# Editing a minibinder against a MarR-family regulator

The target was an EPS-associated transcriptional regulator of the MarR family from Pseudomonadota, possibly a single domain of it. The site lay mostly along one long helix, where small hydrophobic side chains were interspersed with charged ones.

Target sequence: MTGQEIQLRTLKLLEQNPHLSQRELSAELGVSLGKAHYVLKALVNMGWVKLDNFRRSDHKLGYAYLLTAKGIAEKADITVRFLARKQLEYEALREEIEQLKAEVSGVAGKSGRR

Starting binder, 75 residues: MSEIKKELIKLLLQGIEDEDELAREVEKIVRKYPNASPADQLFAGVVVESYLIVLRVRKAAENGDSPEEILALLQ

Structure prediction before any mutation:
């Protein structure tokens, strides 16, 4: 999983659950707790995420990881670029499969040599 | 499938951040393929529009717009 993929998945998880703990993030990403901590800290340091207090006053204050304006923008950029790259990969794979299908059908040696 | 799709995707992956420059480069590619199928033209339009929205969202963030205002641009 690339660094941009980890960033995107983390931003999506925090957008869905701003109260996600580092342990929960570790489990969702399938990475060590130390890696999850590093990723969260990096996102905060880059200004993509900020740590804020709970609005709810239970008996304890919790913390929330909220996407900043910059974080929302970067998430959108990563999403569009990732989709674009995957579409190129899909087209290349589809073309390869079509070539292999033609070879299996035995057409390549007769009239389908074009 | 189509060459127009591949060229537009490759253009977007170059990371042009100036809207007017991106629009000019998209226009050049579109003119090269006047016979692109309607499906390929629609796909190309959606991809380009998505990235133009990303550029506008980045500009709004740089200008200090709130997260709520920026999310509205993505809707």
């Amino acid at each position: 999983m690339t660094g941009q993929e980890i960033q995107l998945r983390t931003l999506k998880l925090l957008e869905q659950n701003p109260h996600l703990s580092q342990r929960e993030l570790s489990a969702e990403l399938g990475v060590s707790l130390g890696k999850a901590h590093y990723v969260l800290k990096a996102l905060v340091n880059m200004g993509w995420v900020k740590l804020d207090n709970f609005r709810r006053s239970d008996h304890k204050l919790g913390y929330a990881y909220l996407l900043t304006a910059k974080g929302i923008a970067e998430k959108a950029d990563i999403t569009v670029r990732f989709l674009a790259r995957k579409q190129l990969e899909y087209e290349a794979l589809r073309e390869e499969i079509e070539q292999l299908k033609a070879e299996v059908s035995g057409v390549a040696g007769k009239s389908g040599r074009r | 499938m189509s060459e127009i799709k591949k060229e537009l995707i490759k253009l977007l992956l170059q990371g042009i951040e100036d809207e007017d420059e991106l629009a000019r480069e998209v226009e050049k590619i579109v003119r090269k393929y006047p016979n692109a199928s309607p499906a390929d033209q629609l796909f190309a339009g959606v991809v380009v529009e998505s990235y133009l929205i990303v550029l506008r969202v980045r500009k709004a963030a740089e200008n200090g717009d709130s997260p709520e205002e920026i999310l509205a641009l993505l809707q």

Every structure and binding outcome here was computed, and nothing was measured.

At the start, binder helix 1 covered target Ala84 and Leu88, helix 3 ran from target Ala69 past Asp77 and Val80, and helix 4 met target Ala69, Ile72 and Ala76. Each round edited the best design so far, which I call the reference.

## Round 1: L71Y

Introduced into the binder, L71Y improved the predicted affinity. Leu71, on binder helix 4, had touched only target Ile72. Tyrosine kept that contact, lay against target Glu15 and hydrogen-bonded to it. A ring tipped with a hydroxyl seemed well suited to this half greasy, half acidic spot. This became the reference.

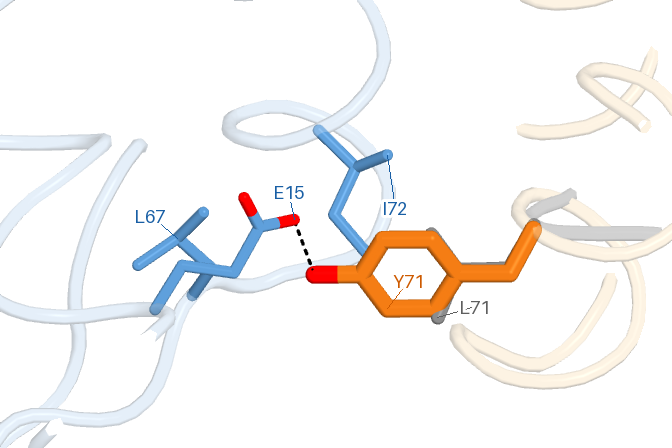
L71Y, with the old side chain in gray, the new one in orange, and target Glu15, Leu67 and Ile72 in blue. The close-ups each come from a single predicted structure, whose polar contacts are dashed; a bond that most other predictions lack is treated as absent in the text.

## Round 2: K10E+Y71L

The way I saw it, K10E+Y71L was a large loss for predicted binding. Going back to leucine gave up target Glu15, although binder Tyr51 picked up target Val80. Position 10, on binder helix 1, made no consistent contact with either charge. The missing hydrogen bond was the visible suspect, but the charge reversal could have contributed. Neither edit was kept.

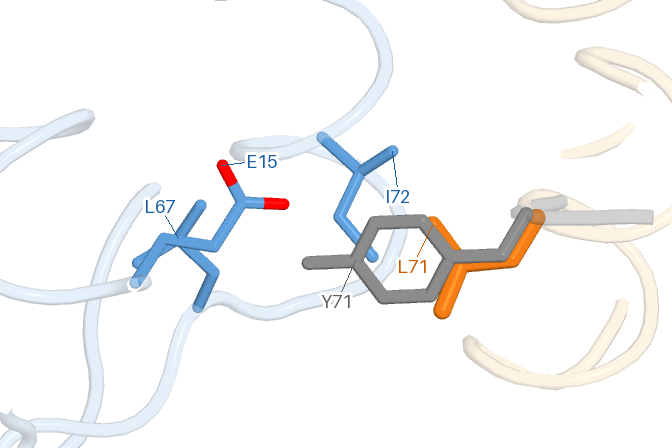
Y71L beside target Glu15, Leu67 and Ile72.

## Round 3: L8I+Y51R+I70V

After L8I+Y51R+I70V, the binder showed a computed gain in affinity over the reference. On binder helix 3, position 51 traded a hydrogen bond to target Arg81 for a salt bridge with target Asp77, at the price of sitting near Arg81's like charge. Binder Val70 met target Ala69 and Ile72 as isoleucine had, and position 8 stayed out of the interface. The salt bridge was the likeliest cause, though it was not isolated. All three edits were carried forward.

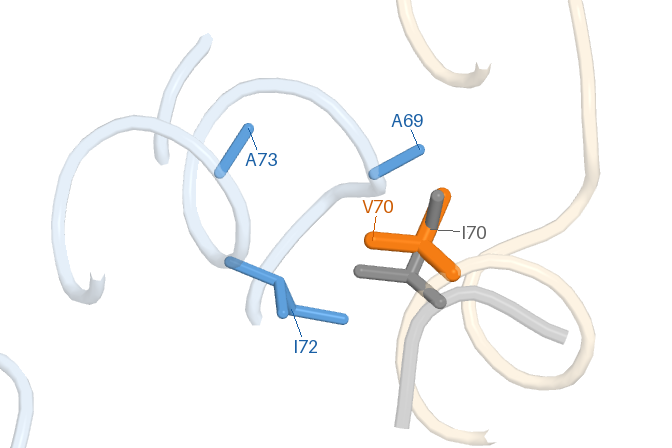
I70V with target Ala69, Ile72 and Ala73.

## Round 4: S50N+R58L

Set against the reference, S50N+R58L underperformed badly in the prediction. On binder helix 3, Arg58 had formed salt bridges with target Glu74 and Asp77, whereas leucine only rested on target Ala73. Binder Asn50 touched target Val80 as serine had. Removing a positive charge from an acidic patch plausibly did the damage, and the reference stood.

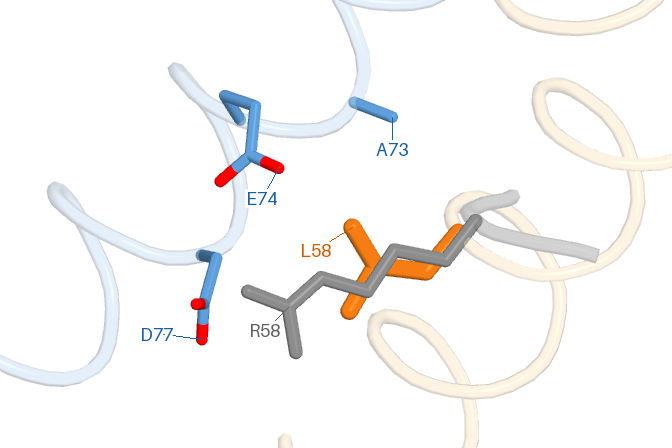
R58L near target Ala73, Glu74 and Asp77.

## Round 5: L12A+D65S+S66E

L12A+D65S+S66E was probably a neutral change, going by the model. Shortening Leu12 on binder helix 1 removed its contact with target Val80, which therefore looked dispensable. Binder loop positions 65 and 66 only grazed target Ala69, before and after. The edits were not retained.

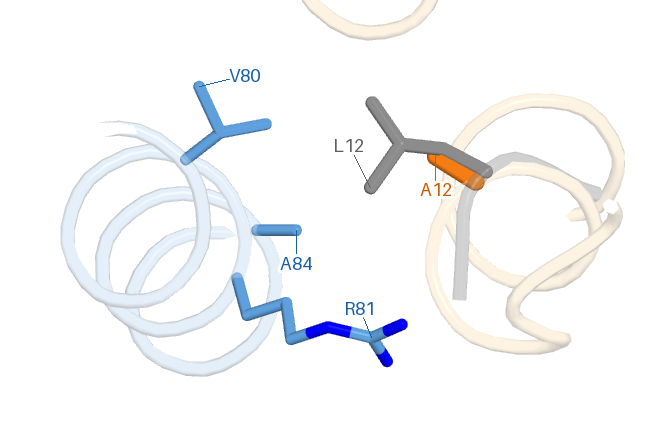
L12A facing target Val80, Arg81 and Ala84.

## Round 6: Y71V

Placed in the binder, Y71V severely compromised the predicted affinity. Valine still touched target Ile72, but lost both the hydrogen bond and the packing with target Glu15. This single edit showed that binder Tyr71 mattered, presumably because it could span both partners. Tyrosine stayed.

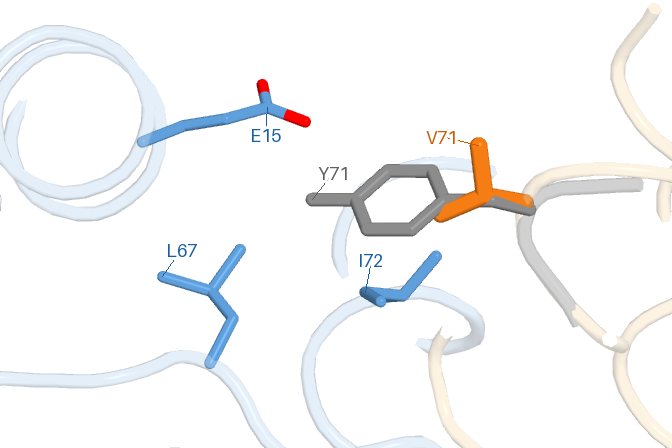
Y71V with target Glu15, Leu67 and Ile72.

## Round 7: L13V+V70F

I read L13V+V70F as a large loss for modelled binding. Binder Leu13, on helix 1, had lain against target Arg81, Ala84 and Arg85, and binder Val70 against target Ala69 and Ile72. The edited binder could not be placed reliably, leaving no new contacts to interpret. Crowding by the phenylalanine ring was only a guess. Both edits were dropped.

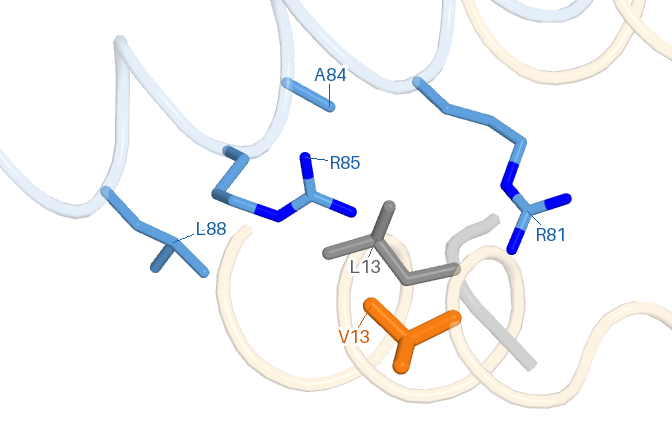
L13V with target Arg81, Ala84, Arg85 and Leu88.

## Round 8: I9L+R58K

With I9L+R58K, the binder gained predicted affinity over the reference. Leu9, on binder helix 1, covered target Ala84, Gln87 and Leu88 just as isoleucine had. Binder Lys58 kept the salt bridge to target Asp77 but lacked arginine's second one to Glu74. The contacts did not explain the gain, though leucine generally suits a helix better than isoleucine does. Both edits entered the reference.

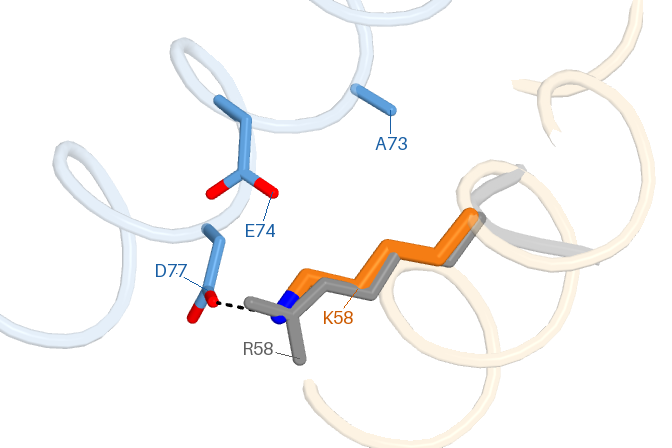
R58K beside target Ala73, Glu74 and Asp77.

## Round 9: S66A

In the computed comparison, S66A matched the reference. This binder loop residue barely reached target Ala69 in either form, so its hydroxyl apparently added little at the interface. Ser66 was retained.

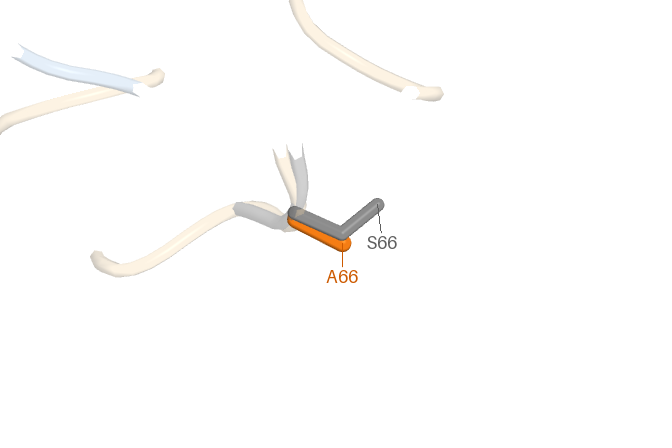
S66A, with no target residue close enough to be drawn.

## Round 10: L9I+A61E+Y71R

L9I+A61E+Y71R probably made a worse binder, according to the prediction. Binder Arg71 formed a salt bridge with target Glu15 and kept Ile72, but lacked the ring's packing on Glu15. Binder Ile9 lost target Gln87, while Glu61 on helix 3 extended from target Ala69 to Lys70 and Ala73.

Elsewhere, target Glu91 exchanged a backbone hydrogen bond with binder Met1 for a salt bridge with binder Lys5, and binder Pro67 replaced Val70 against target Ala69. The new charge pairs evidently did not make up for the other changes, and the set was discarded.

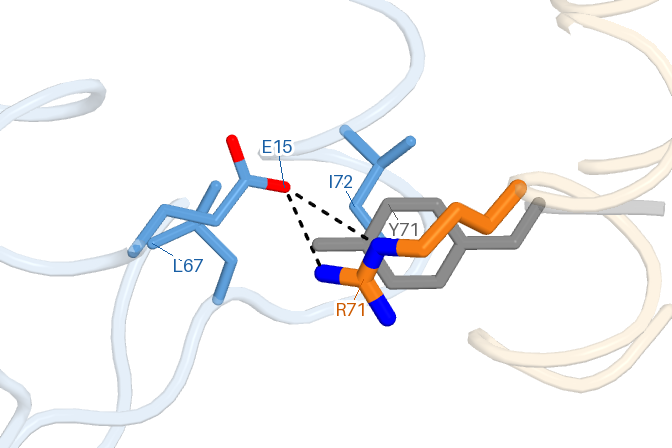
Y71R near target Glu15, Leu67 and Ile72.

## Round 11: L12V+L13A

Built into the binder, L12V+L13A improved the expected affinity. Binder position 12 moved its contact from target Val80 and Arg81 to Ala84. Binder Ala13 only brushed target Arg81, Ala84 and Arg85, where leucine had packed, and binder Glu17 came near the like charge of target Asp77. None of this obviously explained a gain; perhaps the smaller pair let helix 1 settle more comfortably. This became the reference.

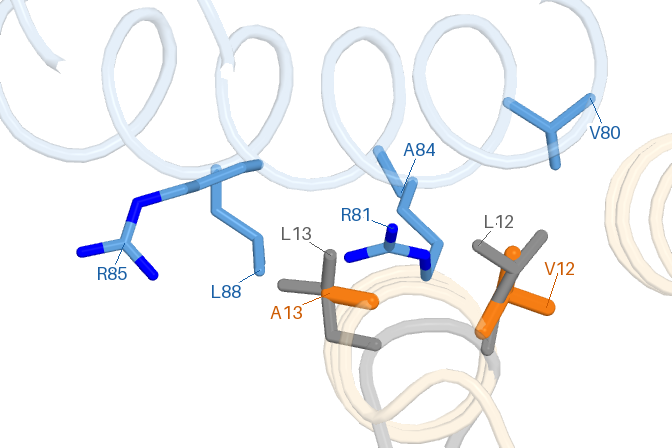
L12V+L13A with target Val80, Arg81, Ala84, Arg85 and Leu88.

## Round 12: V12Y+S66V

To my eye, V12Y+S66V was a heavy loss for predicted binding. Binder Val12 had rested on target Ala84, but the variant gave no trustworthy arrangement of the two chains. Since binder position 66 had tolerated glutamate and alanine, I suspected that tyrosine was too bulky at 12. The reference was unchanged.

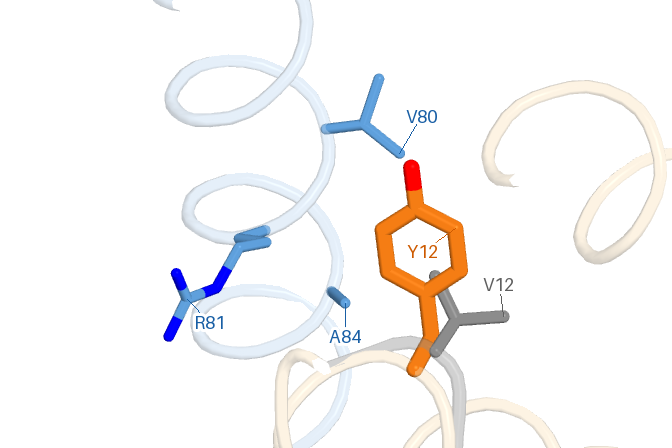
V12Y with target Val80, Arg81 and Ala84.

## Round 13: L9R+L74V

After L9R+L74V, the binder lost computed affinity relative to the reference. Binder Arg9 hydrogen-bonded to target Gln87 and kept Leu88, but let go of Ala84. On helix 4, the shorter Val74 hardly reached target Ala76, which leucine had covered. The salt bridge from binder Lys6 to target Glu95 also went. Poorer hydrophobic packing at either end could have been responsible, and neither edit was kept.

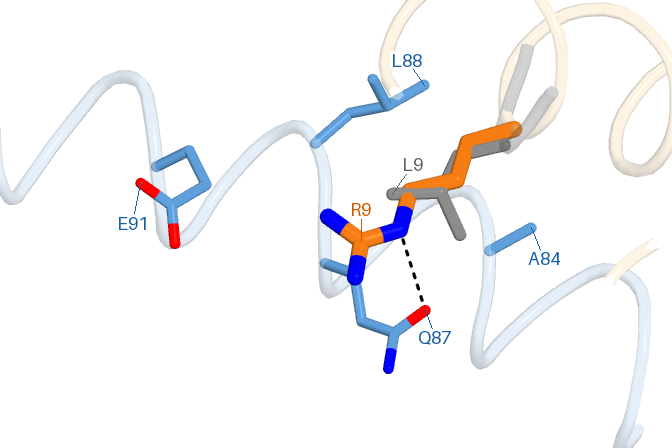
L9R among target Ala84, Gln87, Leu88 and Glu91.

## Round 14: R51N+Y71L

The pair R51N+Y71L fell short of the reference in predicted binding. Binder Asn51 lost the salt bridge to target Asp77 and only skimmed Val80. Binder Leu71 lost target Glu15 and scarcely met Ile72. Two polar anchors went at once, so their costs could not be separated. Both edits were set aside.

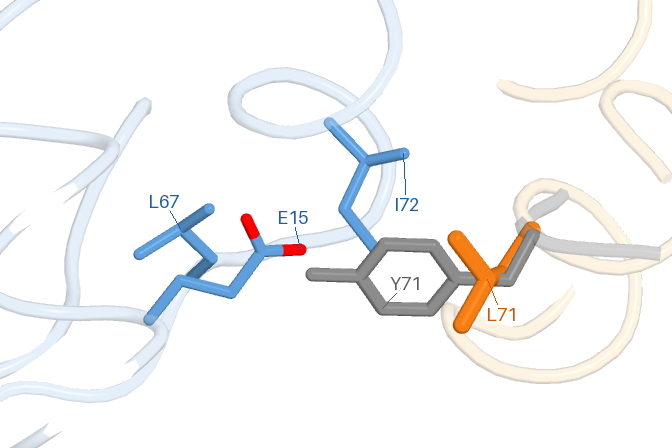
Y71L next to target Glu15, Leu67 and Ile72.

## Round 15: L9Q+V70A

The model marked L9Q+V70A as probably a weaker binder. Binder Gln9 kept leucine's partners and added a hydrogen bond to target Gln87, while binder Ala70 still met target Ala69 and Ile72. The contacts alone gave no reason for the drop. Burying an amide may have cost more than the bond repaid, or alanine may have filled its space less well. The reference stood.

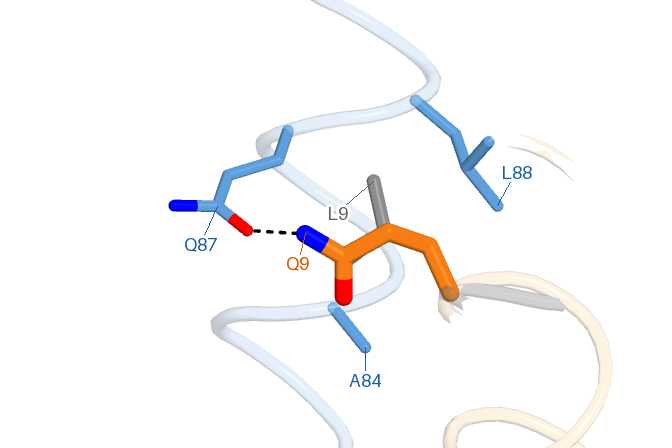
L9Q against target Ala84, Gln87 and Leu88.

## Round 16: D20A+R51Y+P67I

Introduced together, D20A+R51Y+P67I compromised the predicted affinity. Binder Tyr51 lay on target Val80 and Arg81 instead of pairing with Asp77. Ile67, on binder helix 4, added target Thr68 and Ile72 to proline's contact with Ala69, while binder Val70 lost Ala69. Position 20, on helix 2, had no lasting contact either way. Binder Ala13 gained a backbone hydrogen bond to target Arg81, but the lost salt bridge may have mattered more. Nothing was carried forward.

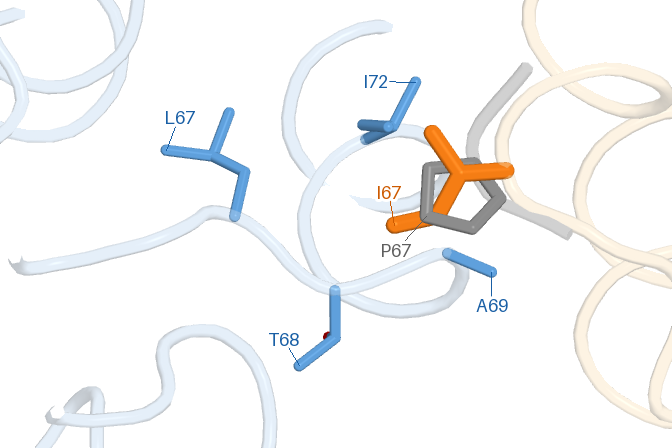
P67I beside target Leu67, Thr68, Ala69 and Ile72.

## Round 17: L9M+A13E+R51F

As I saw it, L9M+A13E+R51F was a loss for computed binding. Binder Glu13 gained salt bridges to target Arg81 and Arg85, but binder Phe51 abandoned Asp77 for Val80 and Arg81, and binder Met9 lost target Gln87. Other contacts shifted too, with binder Lys6 releasing target Leu88 and Glu95. As in rounds 14 and 16, the decline accompanied the removal of Arg51. The set was dropped.

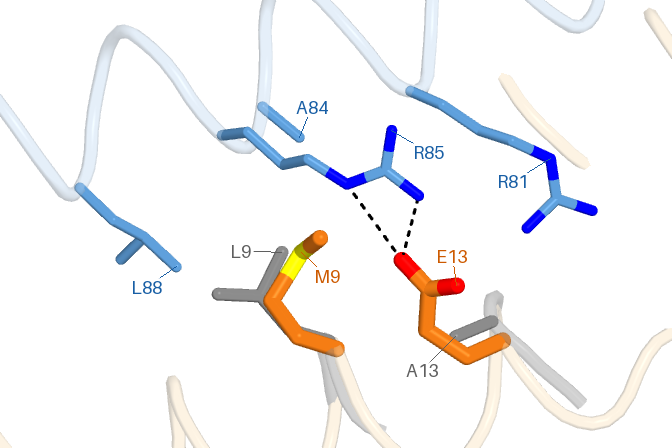
L9M+A13E, with the old binder laid onto the new pose, near target Arg81, Ala84, Arg85 and Leu88.

## Round 18: A13W+F43I

After A13W+F43I, predicted affinity was on a par with the reference. Binder Trp13 spread over target Arg81, Phe82 and Arg85, far beyond alanine's reach. On helix 3, Ile43 lost phenylalanine's faint contact with target Gln87. There seemed to be room for bulk at 13 but little reward, unless the two edits cancelled. The reference remained.

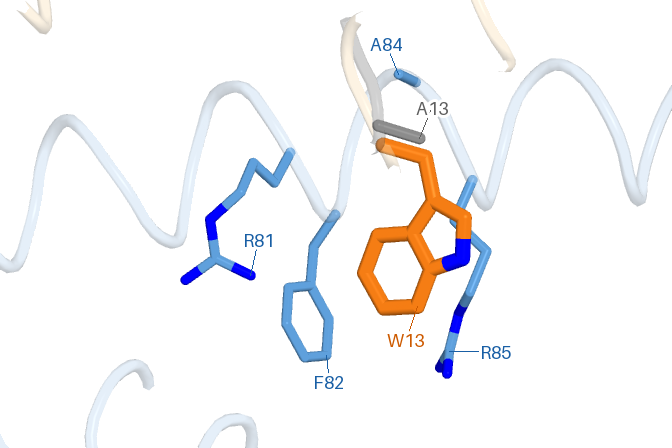
A13W with target Arg81, Phe82, Ala84 and Arg85.

## Round 19: R51M+A61V

Compared with the reference, R51M+A61V underperformed in the model. Binder Met51 swapped the salt bridge with target Asp77 for packing on Val80 and Arg81, and binder Val61 added target Lys70 to Ala69. Binder Lys58 gained a salt bridge to target Glu74, while binder Lys6 left Leu88. Hydrophobic contact again looked like a poor substitute for charge at 51, and neither edit was kept.

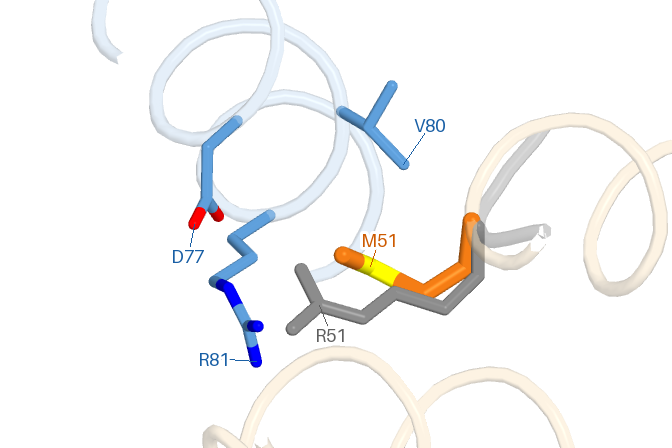
R51M near target Asp77, Val80 and Arg81.

## The resulting design

The best design came from round 11 and carried L8I+I9L+L12V+L13A+Y51R+R58K+I70V+L71Y. It was predicted to bind far better than the start, with a confidently modelled interface.

Final sequence: MSEIKKEILKLVAQGIEDEDELAREVEKIVRKYPNASPADQLFAGVVVESRLIVLRVKKAAENGDSPEEVYALLQ

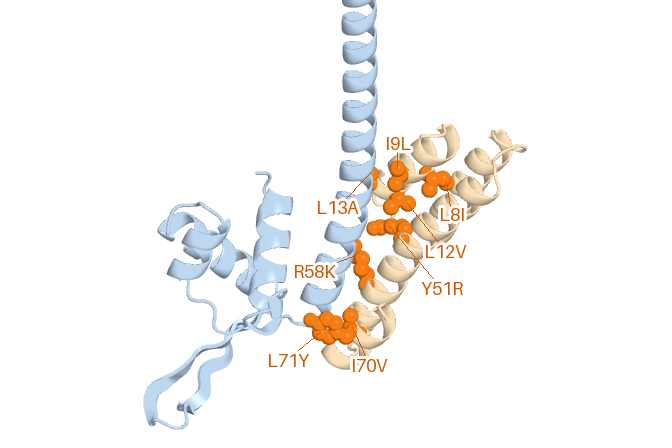
The whole final complex, with the target in pale blue, the binder in pale orange, and side chains that differ from the start as orange spheres.

## What this target wants from a binder

The predictions most clearly favored tyrosine at binder position 71, spanning target Glu15 and Ile72; leucine and valine were both inferior in single-edit comparisons. They also favored positive side chains around target Asp77, supplied by binder Arg51 and Lys58. Every design that neutralized either position fared worse, though always with other edits present.

Around these anchors, the favored designs used moderate hydrophobic side chains: binder Leu9 on target Ala84, Gln87 and Leu88, binder Val70 on Ala69 and Ile72, and binder Leu74 on Ala76. Binder Val54 and Val57 covered the middle of the site but were never varied. Valine and alanine did well together at binder positions 12 and 13, although 13 also accepted tryptophan, and loop edits offered no gain.

The predictions disfavored sets that put a polar residue at binder position 9, an aromatic ring at 12 or 70, or anything shorter than valine at 70 or leucine at 74. Extra salt bridges and hydrogen bonds did not rescue designs that gave up an established anchor or hydrophobic contact.